Side-chain swaps in a minibinder against a Burkholderiales SPOR domain

The site posed a problem of mixed chemistry. It lay mostly on beta strands, where arginines and glutamates were interspersed with valines, alanines and a methionine. A binder had to cover the greasy patches without burying charges or backbone groups unpaired. The target was a SPOR domain-containing protein from Burkholderiales, possibly just one domain of it, and the binder was a 71-residue helical minibinder. All structures and effects here came from prediction, and real binding may differ.

Target sequence: MQAKPRAGDEPGAPAAAITASPPVAVAPPSSPAVDTKGDDRASYLLQAGAYRSSSDAEGMKAKLALIGFEARVLTAEVNGQTMYRVRVGPYAQLDTMNRARARLAENGIEASVVRQR

Starting binder: SDIIEFLMDQFINGLNKLVRRGTERLKREFVEFLRFLFEKGLFEKVVEEIEFSERQRRVLEEMLREYRANN

Folding the sequences together gives this model.
């Protein structure tokens, strides 16, 4: 069985001077000279879901990877209940985040925006 | 805190279930969750960092109207 994501290189890979006009998956650099609202610490996360089962969260993470999104699974425990959150981002720019959210919606994934401070 | 983020997760998941399939049972459960958040003064803290989609917002507005009608 060899049907796996084949890319040795992930979309939205961080480090690189990726100069080959990549499609939408690369977060653009921060816009300089946007304005002086002091908002460069703000980041946006897209939460695709939260699950009580690690396998469900990993399933959503895999689904997101197939459509070009690298997600993280984060855990939280309250009252002995573990929740597995699936989030994409961060996005520094609202336009980039909005385009990602629209792509998720096209694939049937209703994500919520969560602002990271 | 971790509690606020956990409640945000529950809010988002509950709302998305209603967006997909808003059964009467799920609506009643969500209204009970709204009552808990309002009684504890946590509603604003939970939702202030969430930007809802248009579909999510419409469902939330409907649920808030049901909450107010019962309280």
């Amino acid at each position: 069985m060899q049907a796996k994501p084949r890319a040795g290189d992930e979309p939205g890979a961080p480090a690189a001077a990726i100069t080959a006009s990549p499609p939408v998956a690369v977060a653009p650099p921060s816009s300089p000279a946007v304005d002086t609202k002091g908002d460069d610490r703000a980041s946006y996360l897209l939460q695709a879901g939260a699950y009580r089962s690690s396998s469900d969260a990993e399933g959503m993470k895999a689904k997101l990877a197939l459509i070009g999104f690298e997600a993280r699974v984060l855990t939280a425990e309250v009252n002995g209940q573990t929740m597995y959150r699936v989030r994409v981002g961060p996005y520094a720019q609202l336009d980039t985040m909005n385009r990602a959210r629209a792509r998720l919606a096209e694939n049937g994934i209703e994500a919520s925006v969560v602002r990271q401070r | 805190s971790d509690i606020i983020e956990f409640l945000m997760d529950q809010f988002i998941n509950g709302l998305n279930k209603l967006v997909r399939r808003g059964t009467e049972r799920l609506k009643r459960e969500f209204v009970e969750f709204l009552r808990f958040l309002f009684e504890k003064g946590l509603f604003e803290k939970v939702v202030e960092e969430i930007e809802f989609s248009e579909r999510q917002r419409r469902v939330l507005e409907e649920m808030l109207r049901e909450y107010r009608a019962n309280n």

At the start, the binder's first helix ran from target V78 and M83, past R85 and A50, to S112 and E110. A binder loop containing E49 and E51 paired its backbone with the target strand carrying V113 and R115. Each step made its swaps on the template, meaning the best design up to that point.

Step 1 swapped D to E at position 2 and F to Y at position 6, both in the first helix. The predicted hold on the target became tighter. Binder Y6 kept the phenylalanine's contacts with target V78 and M83, and also leaned against and hydrogen-bonded to Q81. E2 only grazed target E77 and V78. A hydroxyl-bearing ring plausibly suited a greasy patch with a polar rim, although neither swap was tested alone. Both entered the template.

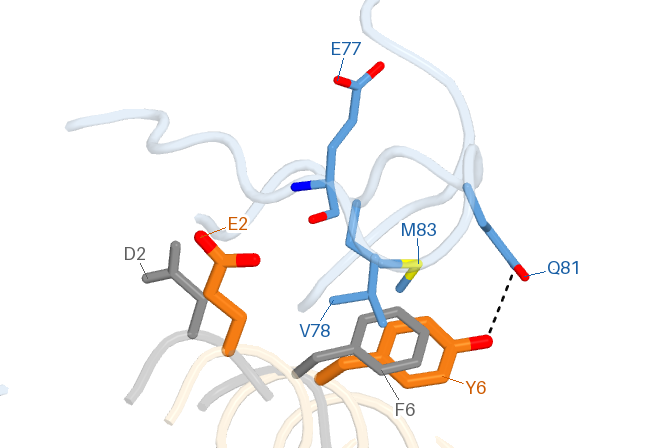
F to Y at 6 and D to E at 2 near target E77, V78, Q81 and M83, with old side chains gray, new ones orange and target residues blue. Only one of the repeated predictions is pictured each time, with dashes for its possible hydrogen bonds; only those that persist from model to model count as bonds in the text.

Step 2 swapped E to M at position 2 and N to Y at position 13. Predicted binding deteriorated sharply, and the variant could not be placed reliably on the target. Binder E2 had made little contact, but N13 had hydrogen-bonded to the backbone of target A50. A bulky ring probably could not stand in for a short amide so close to the main chain. The template stayed as it was.

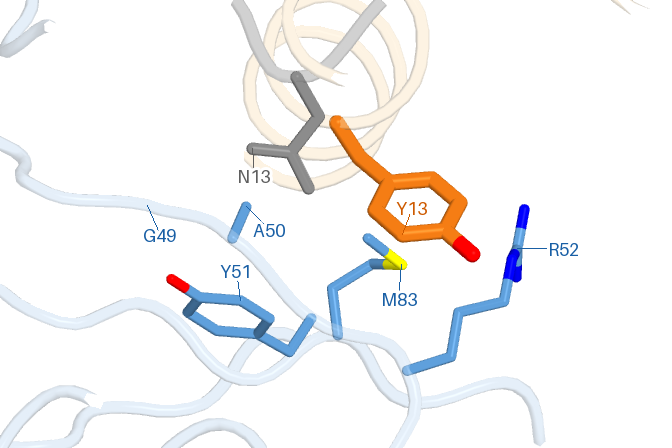
N to Y at 13 beside target A50, Y51 and R52.

Step 3 swapped Q to E at position 10, E to Q at 49 and E to Q at 51. With these in place, the target was expected to be engaged far worse than by the template, and no dependable pose emerged. Binder Q10 had only brushed target R52 and M83, while E51 had made its hydrogen bonds through its backbone. The clearest chemical cost was at 49, where a neutral amide could not keep the salt bridge to target R117. The swaps were dropped.

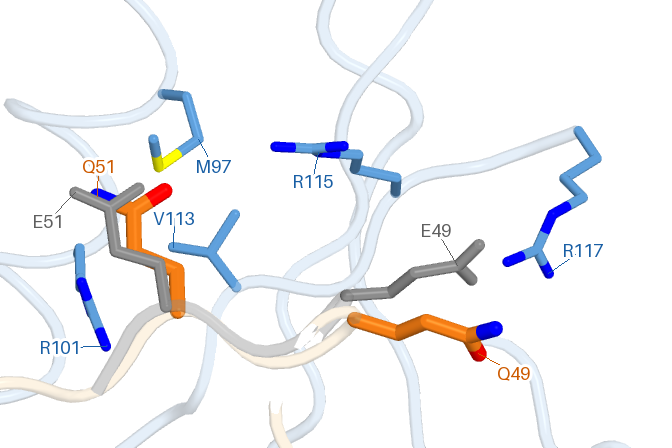
E to Q at 49 and 51, laid onto the template's pose, near target R101, V113, R115 and R117.

Step 4 swapped E to D at position 49, E to I at 51 and R to K at 55. This variant showed greatly reduced predicted binding and was set aside. Position 49 stayed acidic but lost reach toward target R117, position 51 turned hydrophobic beside target V113, and binder R55 had scarcely met target E110. With no trustworthy pose to inspect, the old contacts gave no clear explanation.

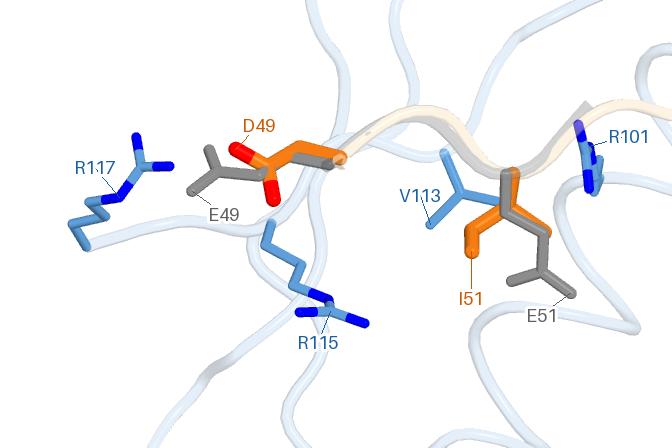
E to I at 51 and E to D at 49, laid onto the template's pose, near target R101, V113, R115 and R117.

Step 5 swapped Q to Y at position 10 and S to D at 53. The modelled grip loosened greatly, leaving the binder's placement uncertain. Binder S53, in the loop, had hydrogen-bonded to target E110, so an aspartate there may have set two negative charges against each other. The tyrosine also added bulk near target R52 and M83. Neither was kept.

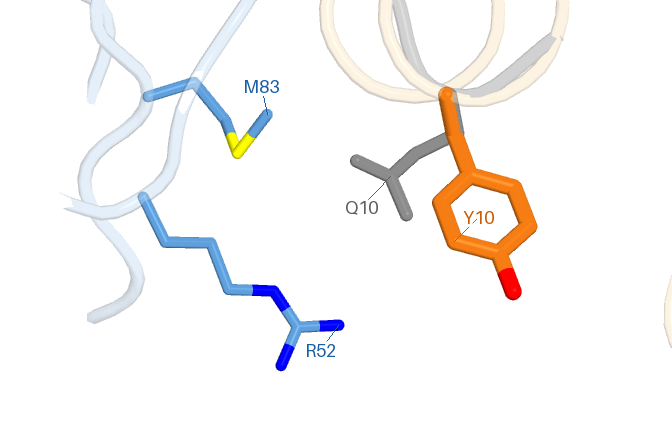
Q to Y at 10, laid onto the template's pose, near target R52 and M83.

Step 6 swapped D to R at position 9 and F to L at 52. The predicted hold was far looser, with no settled pose, and the template stood. Binder D9 had formed a salt bridge with target R85, hydrogen-bonded to Q47 and rested against A50. Reversing its charge likely turned attraction to R85 into repulsion. Binder F52 had been only at the fringe of target R101.

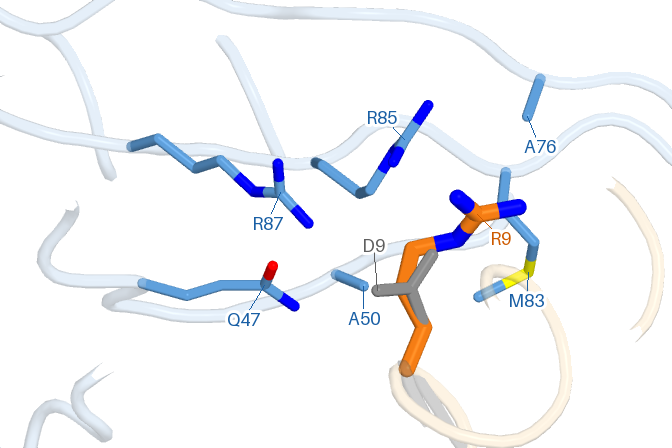
D to R at 9, laid onto the template's pose, among target Q47, A50, R85 and R87.

Step 7 swapped I to M at position 3, E to Q at 49 and F to D at 52. Computed binding deteriorated badly, and the variant, lacking a credible pose, was discarded. As in step 3, the binder gave up the charge that paired with target R117. Binder I3 and F52 had made only glancing contacts, with target V78 and R101 respectively, though replacing a ring with an acid might also have unsettled the loop.

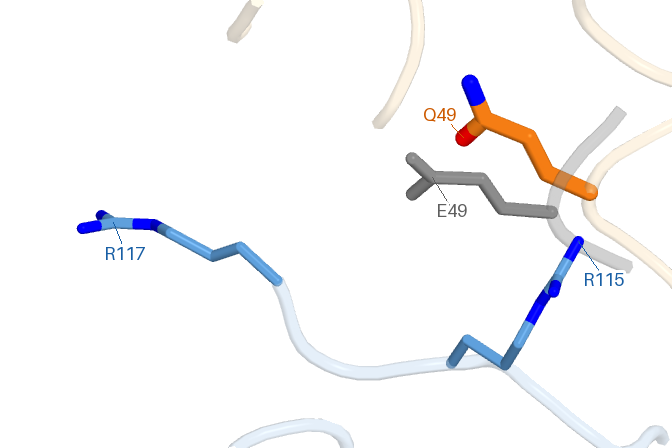
E to Q at 49 beside target R115 and R117.

Step 8 swapped I to L at position 12 and E to D at 49. The variant was predicted to engage the target far worse than the template did, and its position was unresolved. Binder I12 had rested on target S112, and E49 had paired with target R117. Both swaps preserved the chemical class, so these contacts did not readily account for so large a loss. The template was unchanged.

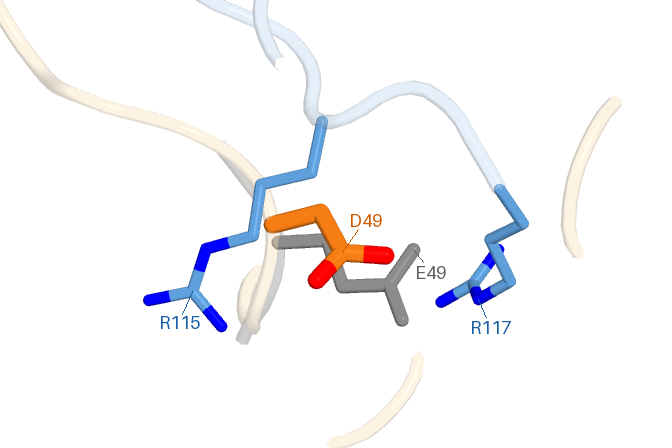
E to D at 49, laid onto the template's pose, near target R115 and R117.

Step 9 swapped E to V at position 2, D to E at 9 and R to H at 55. The variant showed much weaker modelled binding and no reliable pose. Binder positions 2 and 55 had been marginal contacts, which made 9 the likelier cause. Glutamate kept the charge, but its extra methylene may have misaligned the carboxylate between target Q47 and R85. None of the three went forward.

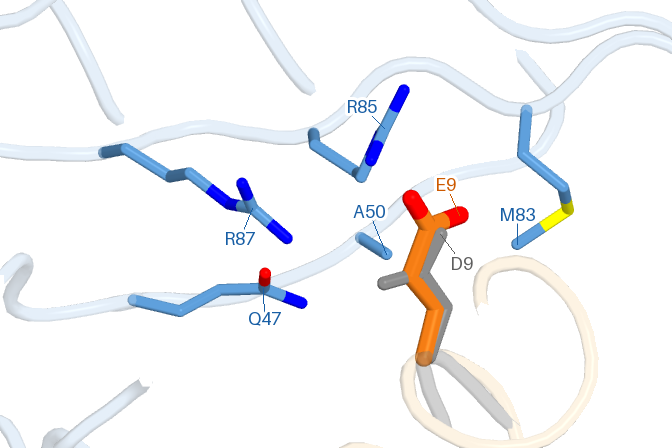
D to E at 9, laid onto the template's pose, among target Q47, A50, M83 and R85.

Step 10 swapped I to L at position 12 and E to I at 51. The expected grip loosened markedly, and the pair was dropped. Binder I12 had sat against target S112, while E51 had lain on V113 and bonded through its backbone to V113 and R101. Isoleucine could in principle keep those backbone bonds, and with the binder not convincingly docked, the loss went unexplained.

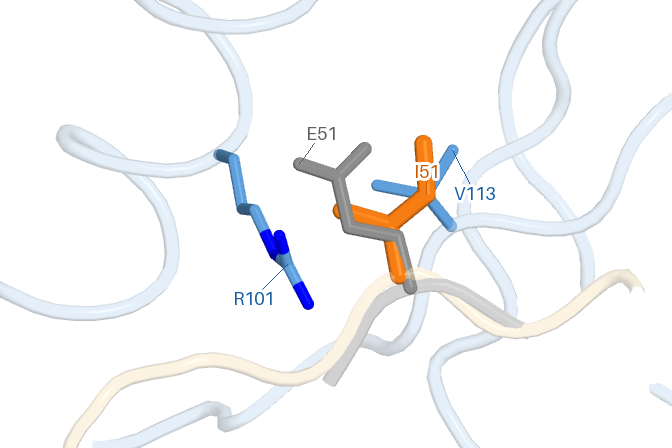
E to I at 51, laid onto the template's pose, near target R101 and V113.

Step 11 swapped E to D at position 5, F to A at 52 and S to A at 53. The computed hold became far looser, with no dependable placement. Shortening binder E5 may have strained its salt bridge with target R85, and alanine at 53 lacked the hydroxyl that had bonded to target E110. The loop also lost its aromatic ring. These costs could not be separated, and the template remained.

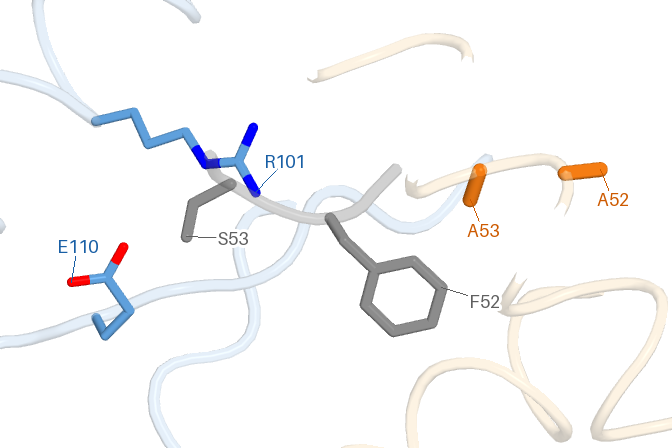
S to A at 53 and F to A at 52, laid onto the template's pose, near target R101 and E110.

Step 12 swapped I to L at position 12, E to D at 49 and E to I at 51. Predicted binding improved greatly, and the binder took up a different pose. Binder I51 no longer bonded to target R101, but it kept the backbone pairing with V113 and nestled against Y44, V113 and R115. D49 retained the salt bridge to target R117 and regained a backbone hydrogen bond with R115 that the starting design had made. L12 still lay on target S112.

Isoleucine favors an extended backbone and offers a hydrophobic surface, which plausibly suited this strand in the new pose. Yet every pair of these swaps had fared far worse, in steps 8 and 10 and, alongside K55, in step 4. The gain therefore appeared to depend on the combination, and all three entered the template.

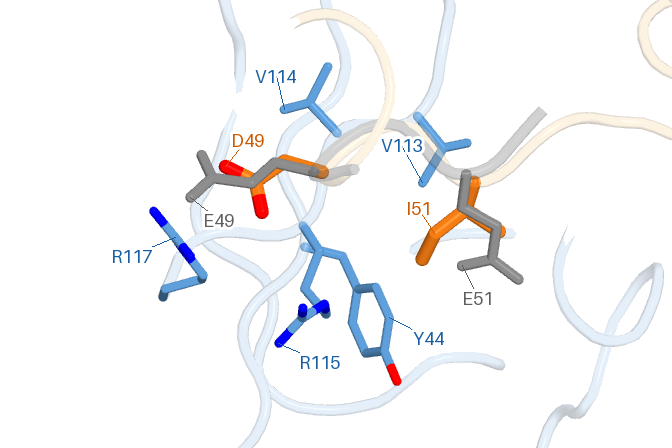
E to I at 51 and E to D at 49, with the old binder laid onto the new pose, near target Y44, V113, R115 and R117.

Step 13 swapped E to Y at position 44, E to W at 48 and D to Q at 49. The target was predicted to be engaged far worse than by the new template, and no reliable pose was found. Binder E44 had made no lasting contact, but E48 and D49 had each formed a salt bridge with target R117. Removing both acids probably left that arginine without a partner. The swaps were not kept.

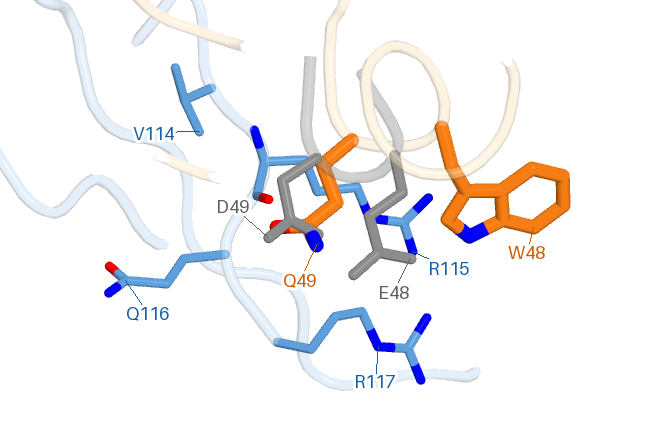
D to Q at 49 and E to W at 48 near target R115, Q116 and R117.

Step 14 swapped L to G at position 26, in the second helix, and Q to E at 56, in the fourth. The variant showed improved predicted binding. Binder position 26 made no steady contact with the target before or after, and E56 hydrogen-bonded to target S112 just as the glutamine had. The pose shifted, and binder D49 stopped pressing against target R117 while keeping the salt bridge. These contacts did not explain the gain. Both swaps joined the template.

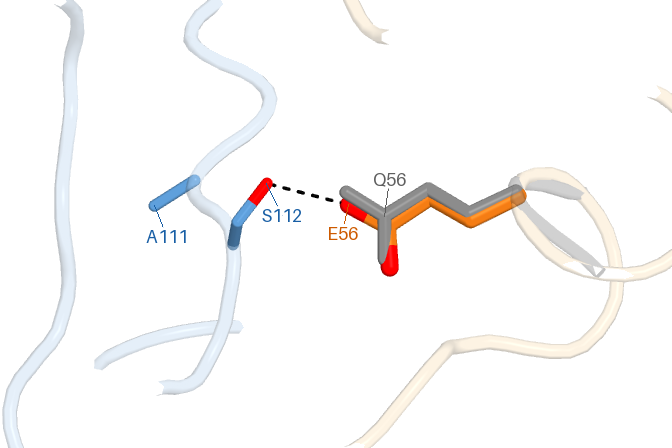
Q to E at 56, with the old binder laid onto the new pose, near target A111 and S112.

Step 15 swapped L to Y at position 12, F to H at 38 and E to H at 44. The modelled grip loosened severely, the pose became indeterminate, and the template was retained. Binder F38 had no stable contact with the target, and E44 had merely skimmed target A13. L12, however, had sat directly on target S112, where there may have been room for an aliphatic side chain but not a tyrosine ring.

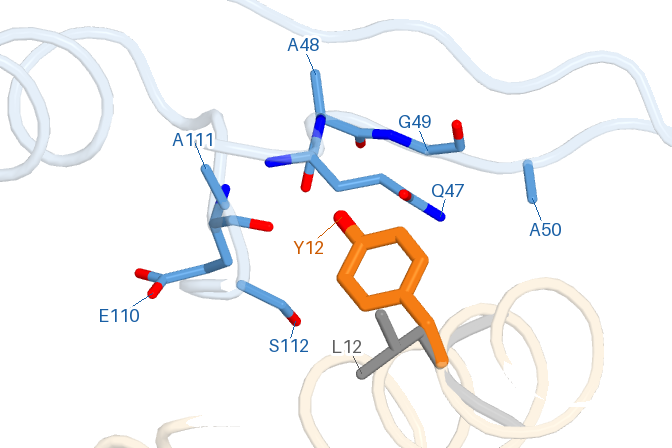
L to Y at 12, laid onto the template's pose, near target Q47, A50 and S112.

Step 16 swapped I to L at position 3, I to Y at 50 and E to N at 56. The expected hold was far looser, with no convincing pose. Binder I3 had rested on target V78, and I50 had lightly touched V113. Both glutamine and glutamate at 56 had reached target S112, so asparagine may have been too short. A ring at 50 might equally have disturbed the loop. All three were dropped.

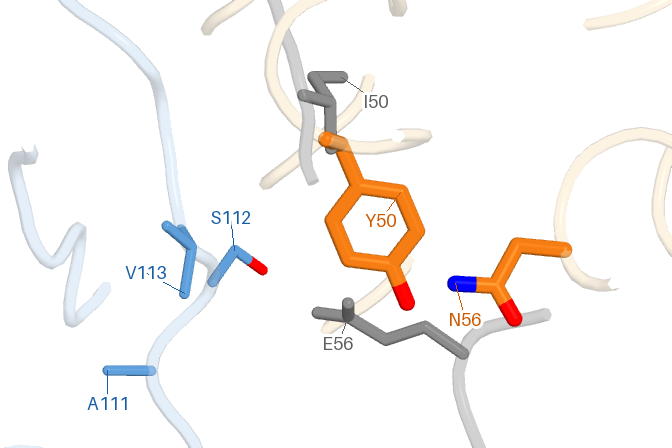
E to N at 56 and I to Y at 50, laid onto the template's pose, near target A111, S112 and V113.

Step 17 swapped E to P at position 2, R to K at 55 and E to Q at 56. Predicted binding deteriorated, and the pose shifted. In the template, binder E2 had come to lie against target A76 and E77 and to hydrogen-bond to the E77 backbone, whereas proline only grazed V78. Binder K55 lost the arginine's salt bridge with target E110, and Y6 lost a hydrogen bond to target R52. Q56 still bonded to target S112. The missing polar contacts offered a plausible reason, and the template stood.

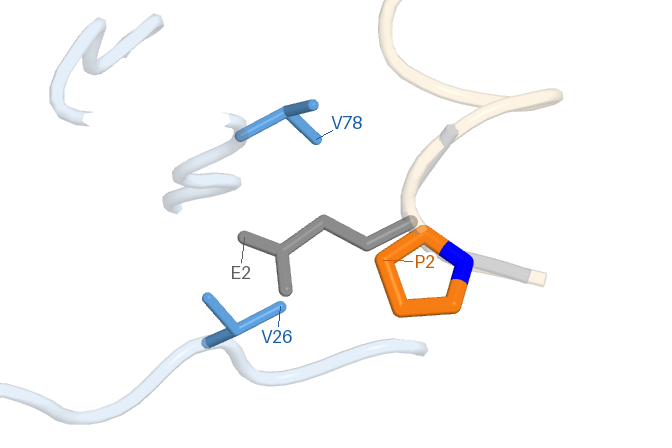
E to P at 2, with the old binder laid onto the new pose, near target V26 and V78.

Step 18 swapped I to Y at position 3 and D to L at 9. The variant was expected to engage the target far worse than the template did, and it could not be placed with any certainty. Leucine was close in shape to binder D9 but could neither hydrogen-bond to target Q47 nor pair with R85. The tyrosine may also have crowded target V78. Neither swap was carried forward.

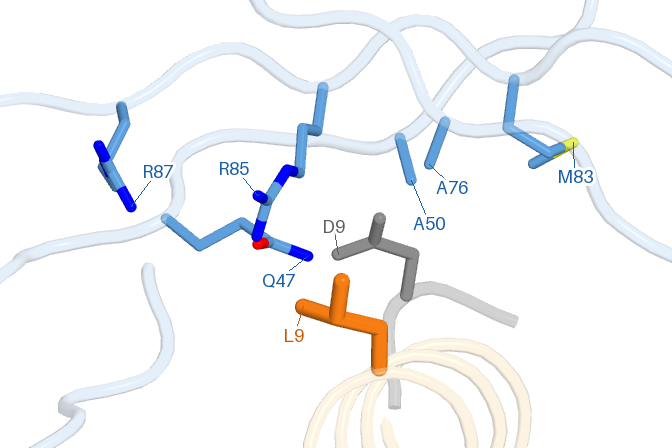
D to L at 9 among target Q47, A50, M83 and R85.

The best design overall was the template from step 14, carrying E2, Y6, L12, G26, D49, I51 and E56. Its predicted binding was far better than that of the starting binder, and its interface was modelled with confidence.

Final binder: SEIIEYLMDQFLNGLNKLVRRGTERGKREFVEFLRFLFEKGLFEKVVEDIIFSERERRVLEEMLREYRANN

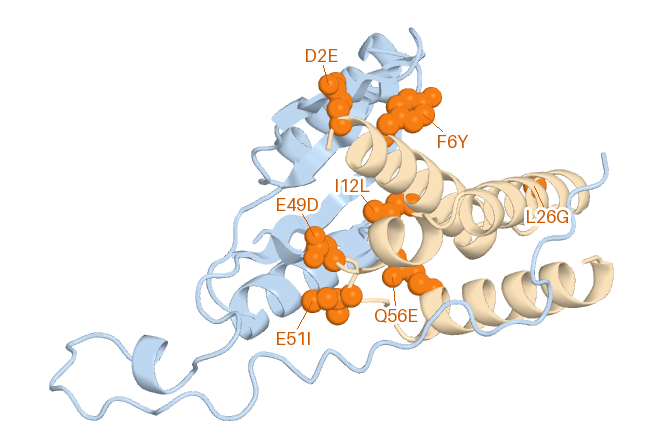
The whole final complex, with the target pale blue, the binder pale orange and side chains that differ from the start as orange spheres.

The predictions favored a binder that met the target's arginines with acids and its nonpolar patches with closely fitted side chains. On the first helix, that meant D9 between target Q47 and R85, supported by E5, and a short amide at 13 for the backbone of target A50. Binder Y6 covered target V78 and M83 while bonding to R52, I3 and M8 lay on target V78 and V114, and E2 reached the E77 backbone. Around target S112, the favored residues were an aliphatic one at 12 and hydrogen-bonding ones at 16 and 56, with R55 nearby for target E110. In the loop, D49 and I51 paired with the backbone of target R115 and V113, and D49 also answered R117. These two were favored only in combination with each other and L12.

The predictions disfavored variants that replaced D9, even with glutamate, removed the acid at 49, put a ring at 12 or 13, or placed proline at 2. Because every step combined swaps, each of these cautions remained an inference, and even conservative swaps were best judged in the company of the others.